# Reading a nanobody interface with a PTS EIIA protein

The starting design is a 118-residue nanobody with no reliably predicted position on its target, a PTS EIIA type-4 domain-containing protein from Dubosiella newyorkensis. All structures and binding outcomes here are computed, and none has been checked by experiment.

Target sequence: MIGMIITGHAHFGTGMKSALTLLAGELNAIEAIDFEEGCTKTLLEAKIDEKCTKLLEVCDGVLIFCDLLGGTPFQCAALYARGRKDVKVLAGTNLGMLSEANLTRQFIADLDELAKSIETIGKDSVLYFQSKTEGN

Starting nanobody: QVQLVESGGGLVQAGGSLRLSCAASGFTDLIQAWAWFRRAPGKEREFVAAILVASSYTFYTDSVKGRFTISRDHAKNTVSLQMNSLRPEDTAVYYCATAVAYNPYFYWGQGTRVTVSA

Modelled complex:
């Protein structure tokens, strides 16, 4: 099984985990890390290492979901994952990505295949709704 | 509660085709994913294919990529597995499974036997 870490500014991590819990029920091997005011890069890096290390005791890999591409959580996660085969990083996280990843990790053990699939799913889950039935 | 019933298994010669079907009943509006697994004689159950309901994204184990196609019919609450270019190694009992919202456990069908003769 692939473990998940959700991290971002303020309560992005815990807030998104809360929404995912409502949708999926009980969650296993999913951790949240909040980058709050007063948190340093060094402390955030230590939290990422702690959560990844614990997850890897029972998981074959870890997928880290960051809020903003290029933000501090992403920079810390990317540095941590650099040169590793067992940790990969996604940015621009939405709830659709998390929901589909939680389902998909039950079938797919390949970390790179999972990450690439969820990147595509995440892009496809963004929609500008336009109702044509109202004009017809 | 979701109940699953597989059909379409049988005996086929190598190189042939079969189409499996799985019909769901009960609280089918909560289904989030459909999957096929198989168990060959003397082996453990293995993943074959899956389709996600929301995204329609599909996944396949490497040994069946390009030969098997999973598809879903929302109106009929069914999933199908089109199996082409069958090989003797595809001989197994095939199980339908669903992931359901608010439930961490899969629901499983009883299985349908596929035998591919040389």
């Amino acid at each position: 099984m692939i473990g998940m870490i959700i991290t971002g500014h303020a309560h992005f991590g815990t807030g998104m985990k809360s929404a995912l819990t409502l949708l999926a029920g009980e969650l296993n091997a999913i951790e949240a890390i909040d980058f709050e005011e007063g948190c340093t890069k060094t402390l955030l890096e230590a939290k990422i290492d702690e959560k990844c290390t614990k997850l890897l005791e029972v998981c074959d890999g870890v997928l880290i979901f960051c809020d903003l591409l290029g933000g501090t959580p992403f920079q810390c996660a990317a540095l941590y994952a650099r040169g590793r085969k067992d940790v990969k990083v996604l940015a621009g996280t939405n709830l659709g990505m998390l929901s589909e990843a939680n389902l998909t990790r039950q079938f797919i053990a390949d970390l790179d295949e999972l990450a690439k699939s969820i990147e595509t799913i995440g892009k496809d889950s963004v929609l500008y709704f336009q109702s044509k039935t109202e004009g017809n | 509660q979701v109940q699953l019933v597989e059909s379409g298994g049988g005996l086929v010669q190598a190189g042939g085709s079969l189409r499996l079907s799985c019909a769901a009943s009960g609280f089918t509006d909560l289904i989030q994913a459909w999957a096929w697994f198989r168990r060959a004689p003397g082996k453990e159950r293995e993943f074959v294919a899956a389709i996600l309901v929301a995204s329609s994204y599909t996944f396949y184990t490497d040994s069946v990529k390009g030969r098997f196609t999973i598809s879903r019919d929302h109106a009929k609450n069914t999933v199908s597995l089109q199996m082409n270019s069958l090989r003797p190694e595809d001989t197994a009992v095939y199980y339908c499974a669903t992931a359901v919202a608010y439930n961490p456990y899969f629901y499983w069908g009883q299985g349908t036997r596929v035998t591919v003769s040389a």

Numbering runs sequentially along each chain, not by an antibody scheme. Each round mutates the binding loops (CDR1, CDR2 or CDR3) of the baseline, the best design so far.

## The binding loops

Problem 1. Binder Tyr57, in CDR2, has no assignable contacts. If you try Y57I, what outcome for binding do you anticipate?

Solution. A predicted decline, so the baseline stays. The pose remains uncertain, and contacts cannot explain the result.

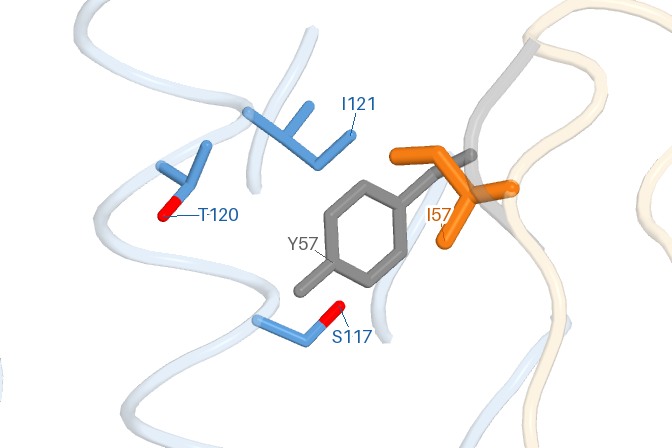
Y57I near target Ser117, Thr120 and Ile121, with the old side chain gray, the new one orange and target residues blue. The close-ups each come from a single predicted structure, whose polar contacts are dashed; the text counts only contacts that most of the models share.

Problem 2. Binder Tyr102, in CDR3, also lacks known partners. Assess whether Y102R damages binding.

Solution. It does; predicted binding suffers. Trading the aromatic ring for a positive charge yields no dependable pose to interpret.

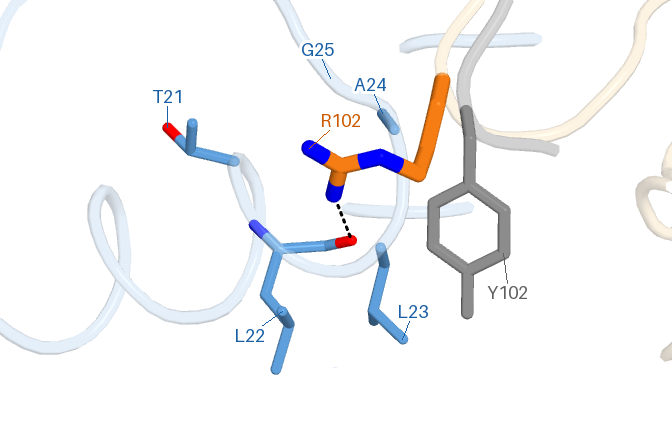
Y102R beside target residues Thr21 through Gly25.

Problem 3. Claim: L52I, which moves a side-chain branch at a CDR2 position with no defined contacts, makes a better binder. Agree or disagree?

Solution. Disagree; it is predicted to bind worse. Both residues are hydrophobic, so shape may matter, but the placement is too uncertain to tell.

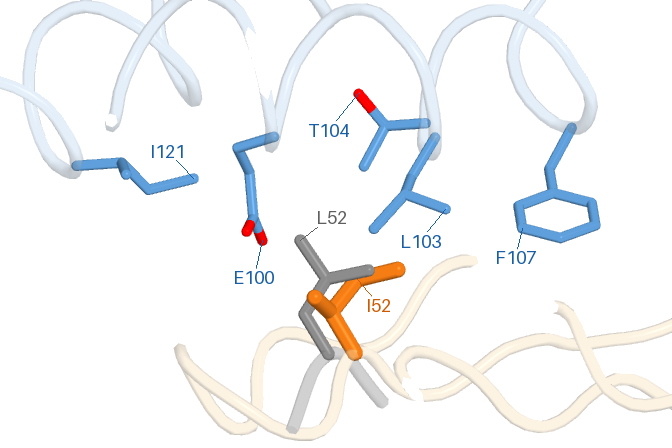
L52I near target Glu100, Leu103 and Phe107.

Problem 4. Y57A cuts the still unplaced binder Tyr57 down to a methyl side chain. Does the nanobody hold on any differently?

Solution. Yes, its modelled hold weakens, again without a reliable pose to show why. The starting design remains the baseline.

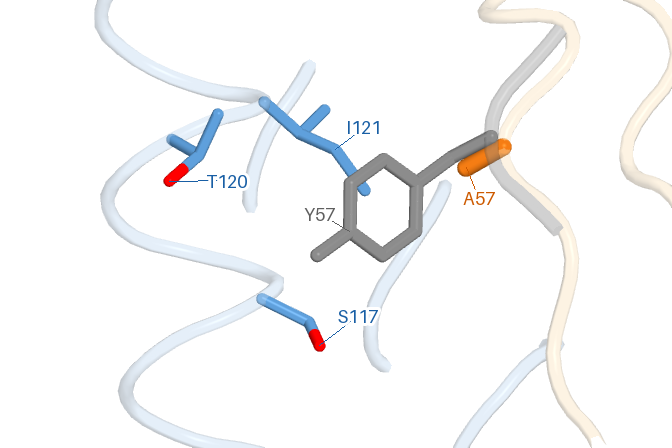
Y57A with target Ser117, Thr120 and Ile121.

Problem 5. Imagine a binder differing only by L30E+A54L, at CDR1 and CDR2 positions without established partners. How does its affinity compare?

Solution. Predicted affinity is higher, and both mutations enter the baseline. A credible pose emerges, in which binder Leu54 grazes target Glu100 and binder Glu30 has no consistent partner. These sparse contacts do not explain the gain, and neither mutation can be credited alone.

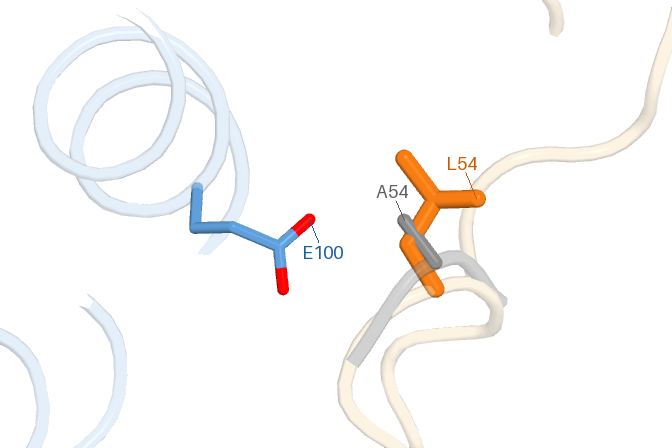
A54L beside target Glu100.

## Around target Leu23 and Glu100

Problem 6. Binder Ala101, in CDR3, only just reaches target Leu23. Assess whether A101L is likely to gain or lose affinity.

Solution. It is expected to gain, and A101L is carried forward. Leu101 rests against target Leu23, probably covering hydrophobic helix surface that alanine leaves open. Elsewhere, binder Leu52 gains packing with target Leu103 and binder Pro104 with target Glu26, while binder Gln32 eases away from Leu103.

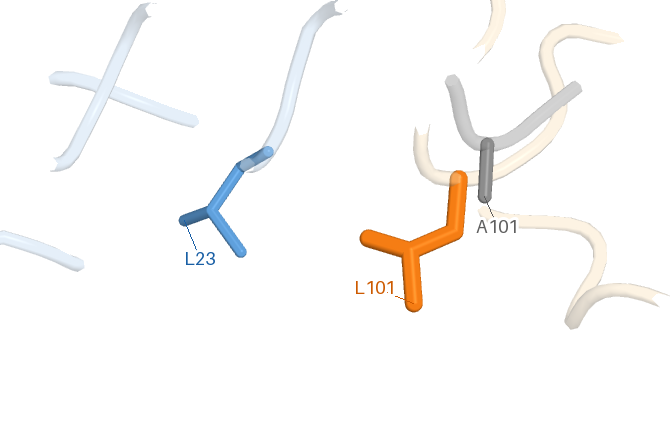
A101L beside target Leu23.

Problem 7. Binder Leu54 brushes target Glu100. If you try L54R, what do you anticipate?

Solution. A steep predicted decline, with no trustworthy pose left. Arginine could in principle pair with glutamate, but a nearby opposite charge does not guarantee a salt bridge. Leu54 stays.

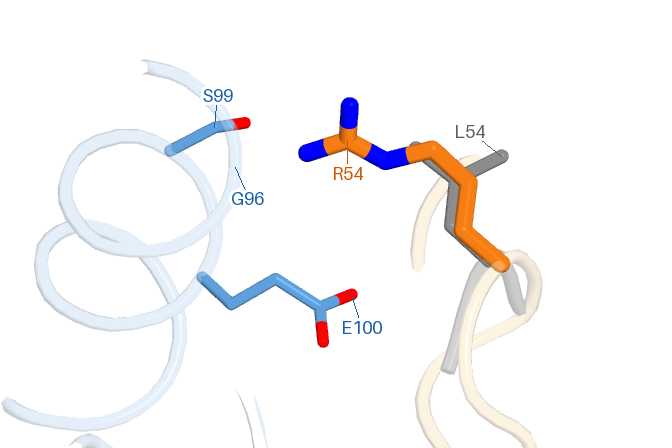
L54R laid onto the earlier design's pose, near target Gly96, Ser99 and Glu100.

Problem 8. Binder Tyr102 lies against target Leu23, and their backbones share a hydrogen bond. Assess whether Y102Q damages binding.

Solution. It does; predicted binding suffers badly. Gln102 keeps that bond and adds one to the backbone of target Leu22, but loses the Leu23 packing. Binder Pro104 also stops packing against target Glu26. An extra hydrogen bond apparently cannot replace the aromatic ring.

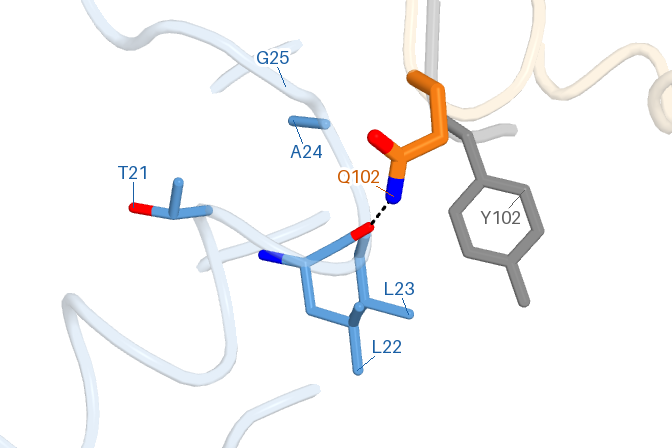
Y102Q with target Leu22, Leu23 and their neighbors.

Problem 9. Binder Leu52 contacts target Glu100 and Leu103, while binder Ser55 hydrogen-bonds to Glu100 and sits against target Ile121. Claim: L52T+S55D makes a better binder. Agree or disagree?

Solution. Disagree; computed binding is far worse, and the pose becomes uncertain. Threonine offers less hydrophobic surface and aspartate may repel Glu100, though their effects cannot be separated.

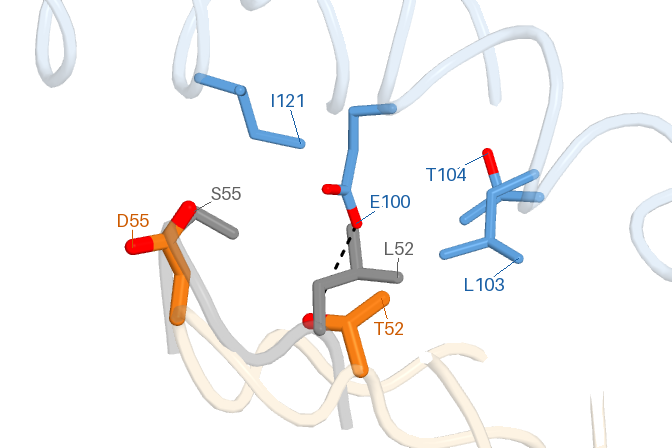
L52T+S55D near target Glu100, Leu103, Thr104 and Ile121.

## The target's Ile121 helix and the stretch around Glu26

Problem 10. Binder Tyr57 lies across target Thr120 and Ile121 and hydrogen-bonds to target Asp124. In CDR3, binder Pro104 meets target Glu26. Does Y57R+P104I change the nanobody's hold?

Solution. Yes, the predicted hold is far weaker, with no settled pose. Either mutation, or both, could be responsible.

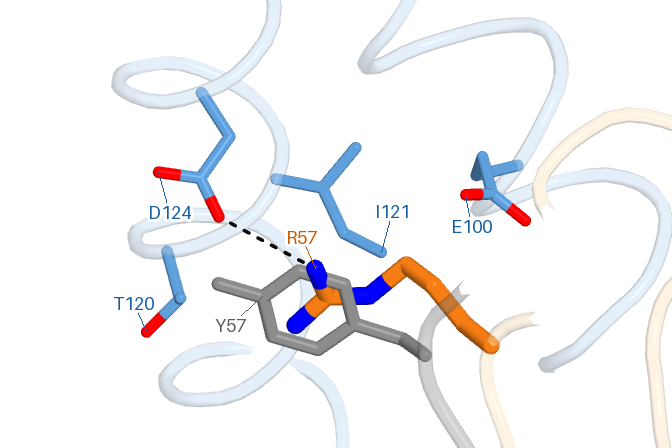
Y57R near target Thr120, Ile121 and Asp124.

Problem 11. Imagine replacing the same two residues, with the same contacts, through Y57N+P104I. How does affinity compare with the baseline?

Solution. Predicted affinity is much lower, and placement is again unreliable. The shared P104I is a suspect, but both pairs also remove Tyr57.

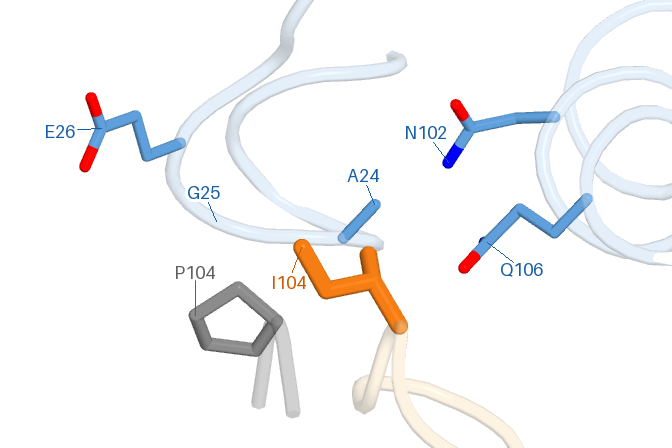
P104I near target Ala24, Glu26, Asn102 and Gln106.

Problem 12. P104K changes only the binder proline that rests on target Glu26. Is it likely to gain or lose affinity?

Solution. It is expected to lose heavily, and no clear pose survives. Despite the nearby acid, a long, flexible, charged side chain seems a poor fit.

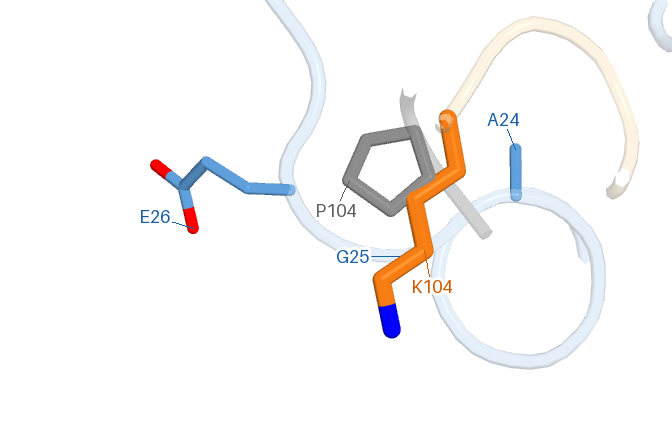
P104K beside target Ala24, Gly25 and Glu26.

Problem 13. In CDR3, binder Ala99 skims target Leu103, and binder Asn103 skims target Ala24. What do you anticipate from A99E+N103Y?

Solution. A large predicted decline, leaving the pose unresolved. A charge beside Leu103 or crowding by the new ring could be the cause, but neither is tested alone.

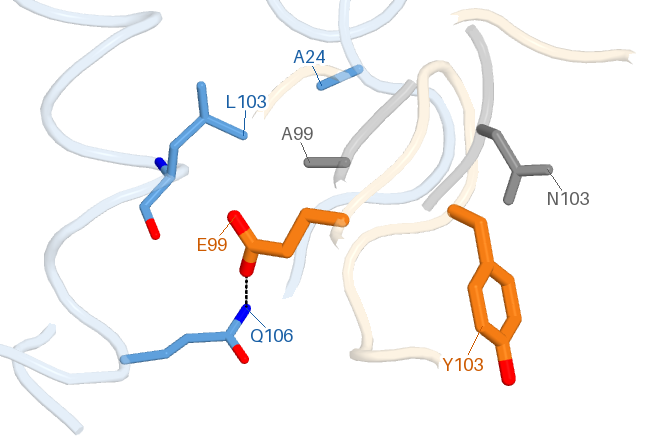
A99E+N103Y with target Ala24, Leu103 and Gln106.

Problem 14. Binder Tyr57 still engages target Thr120, Ile121 and Asp124. Assess whether Y57N alone damages binding.

Solution. It does; modelled binding suffers, so the round 6 baseline stands. Asn57 trades those contacts for a hydrogen bond to target Ser117. Binder Lys65 loses its salt bridge with target Glu113, while binder Pro104 gains contact with target Gly25. The decline is milder than in round 11, suggesting that P104I adds harm there.

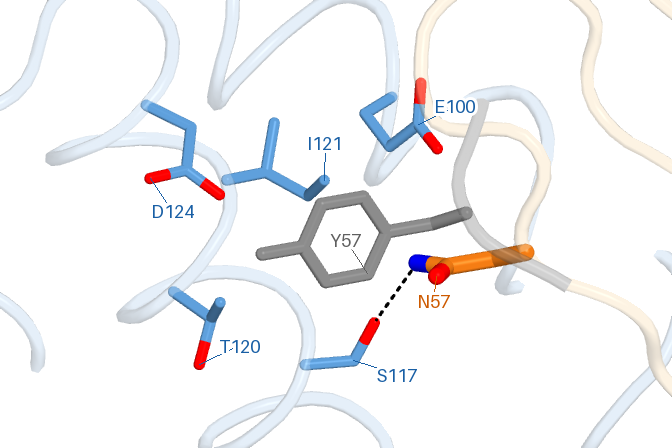
Y57N near target Ser117, Thr120, Ile121 and Asp124.

## Target Ser99, Leu103 and the flanking surfaces

Problem 15. Binder Gln32, in CDR1, lightly touches target Leu23, Ser99 and Leu103. Binder Tyr105, in CDR3, hydrogen-bonds to target Glu26. Claim: Q32R+Y105D makes a better binder. Agree or disagree?

Solution. Agree; it is predicted to bind better and becomes the baseline. Arg32 hydrogen-bonds to Ser99 and leans on Leu103, while Asp105 has no lasting partner. Binder Ser55 adds a backbone hydrogen bond with target Glu100. These gains apparently outweigh losing binder Lys65's salt bridge to target Glu113 and binder Tyr102's packing against target Leu23.

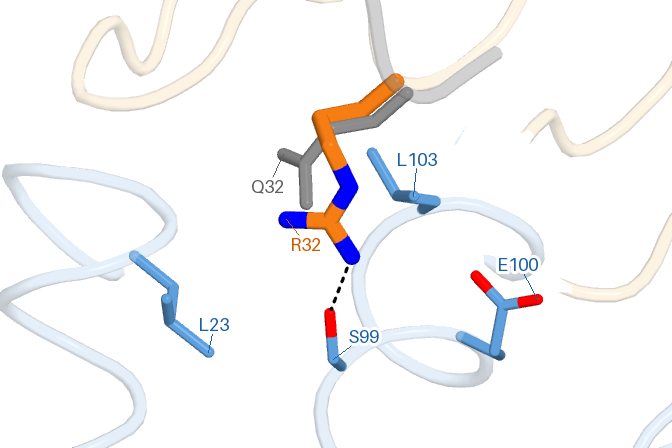
Q32R with target Leu23, Ser99, Glu100 and Leu103.

Problem 16. R32Q reverts the binder residue touching target Ser99 and Leu103, while keeping Asp105. Does the nanobody hold on any differently?

Solution. Yes, its predicted hold weakens, so Arg32 stays. Glutamine keeps the Leu103 packing but lacks the Ser99 bond. This isolates a benefit from arginine, plausibly its longer reach.

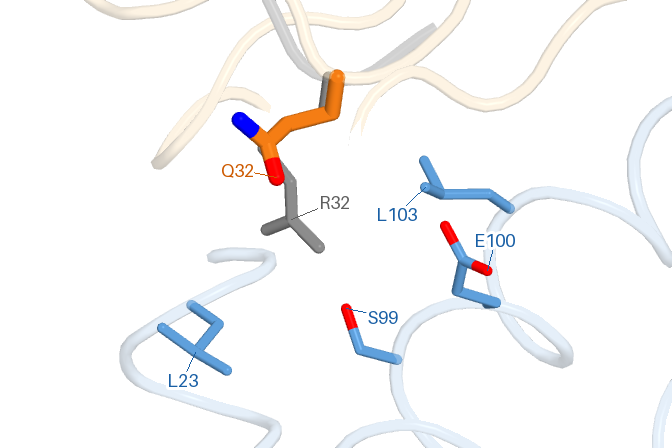
R32Q near target Ser99 and Leu103.

Problem 17. Imagine changing only Y57S, where the binder's tyrosine spans target Thr120, Ile121 and Asp124. How does affinity compare?

Solution. Computed affinity is far lower, and tyrosine stays. Ser57 scarcely reaches Ile121, and binder Ser55 loses its backbone bond with target Glu100. A hydroxyl seems insufficient without the ring that covers the helix and carries it toward Asp124.

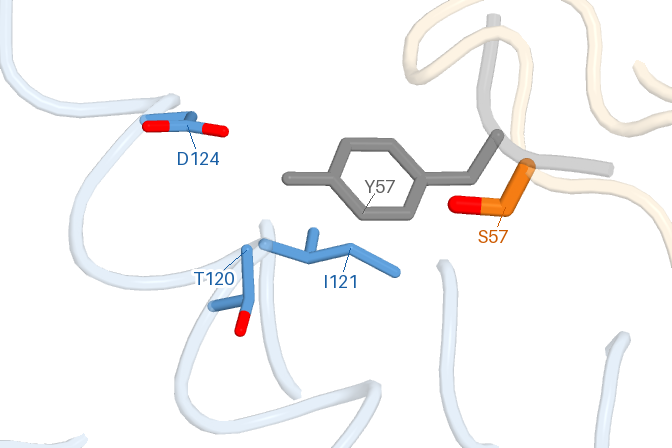
Y57S beside target Thr120, Ile121 and Asp124.

Problem 18. Binder Pro104 still sits against target Glu26. Assess whether P104H is likely to gain or lose affinity.

Solution. It is predicted to gain, and joins the baseline. His104 nestles against target Ala24, Ser99 and Leu103, hydrogen-bonds to target Asn102, and makes backbone hydrogen bonds with target Ala24 and Gln106. Binder Ala33 now meets Leu103, while binder Arg32 gives up its Ser99 and Leu103 contacts. Histidine has a backbone NH that proline lacks, but so do lysine and isoleucine. Its flat, polar ring probably makes the difference, although those residues are tried on an earlier baseline.

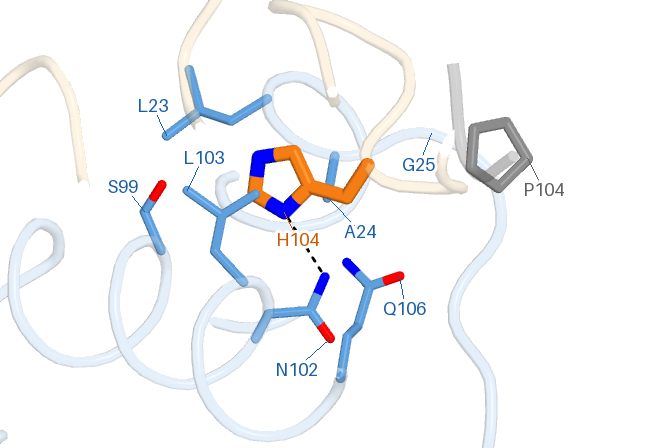
P104H among target Ala24, Ser99, Asn102, Leu103 and Gln106.

## The whole interface

The best design carries L30E+Q32R+A54L+A101L+P104H+Y105D. It has a confidently modelled interface and is predicted to bind far better than the start.

Final nanobody: QVQLVESGGGLVQAGGSLRLSCAASGFTDEIRAWAWFRRAPGKEREFVAAILVLSSYTFYTDSVKGRFTISRDHAKNTVSLQMNSLRPEDTAVYYCATAVLYNHDFYWGQGTRVTVSA

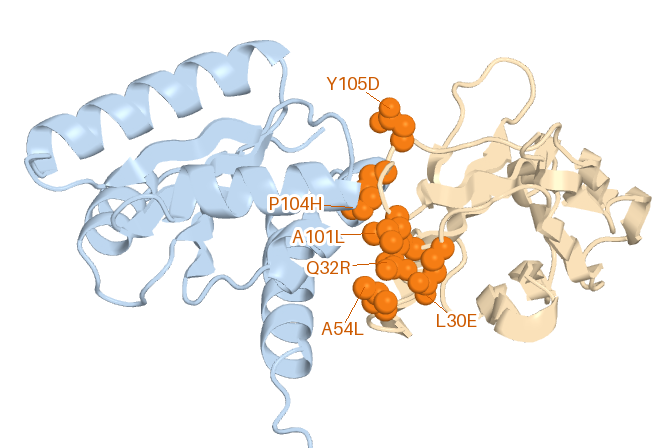
The final complex, with the target pale blue, the binder pale orange and side chains that differ from the start as orange spheres.

The predictions favor hydrophobic cover for the target's helices, edged with hydrogen bonds. Binder Ala33, Leu52 and His104 surround target Leu103. Target Phe107 meets binder Leu52 along with Phe47, Ala50, Phe59 and Phe106, four positions untested by mutation.

In CDR2, they favor tyrosine at 57, whose ring covers target Thr120 and Ile121 while it bonds to Asp124, along with leucine at 52 and small, neutral Ser55 beside target Glu100. In CDR3, they favor leucine at 101 against target Leu23, an aromatic ring at 102 against target Leu22, and histidine at 104. Binder Arg32 helps before His104 arrives, but its value afterward is untested.

They disfavor shrinking binder Tyr57, removing the ring at 102, and placing arginine at 54 or lysine at 104, even with target acids nearby. Acidic residues at binder positions 55 and 99 also look risky, though that evidence comes only from paired mutations.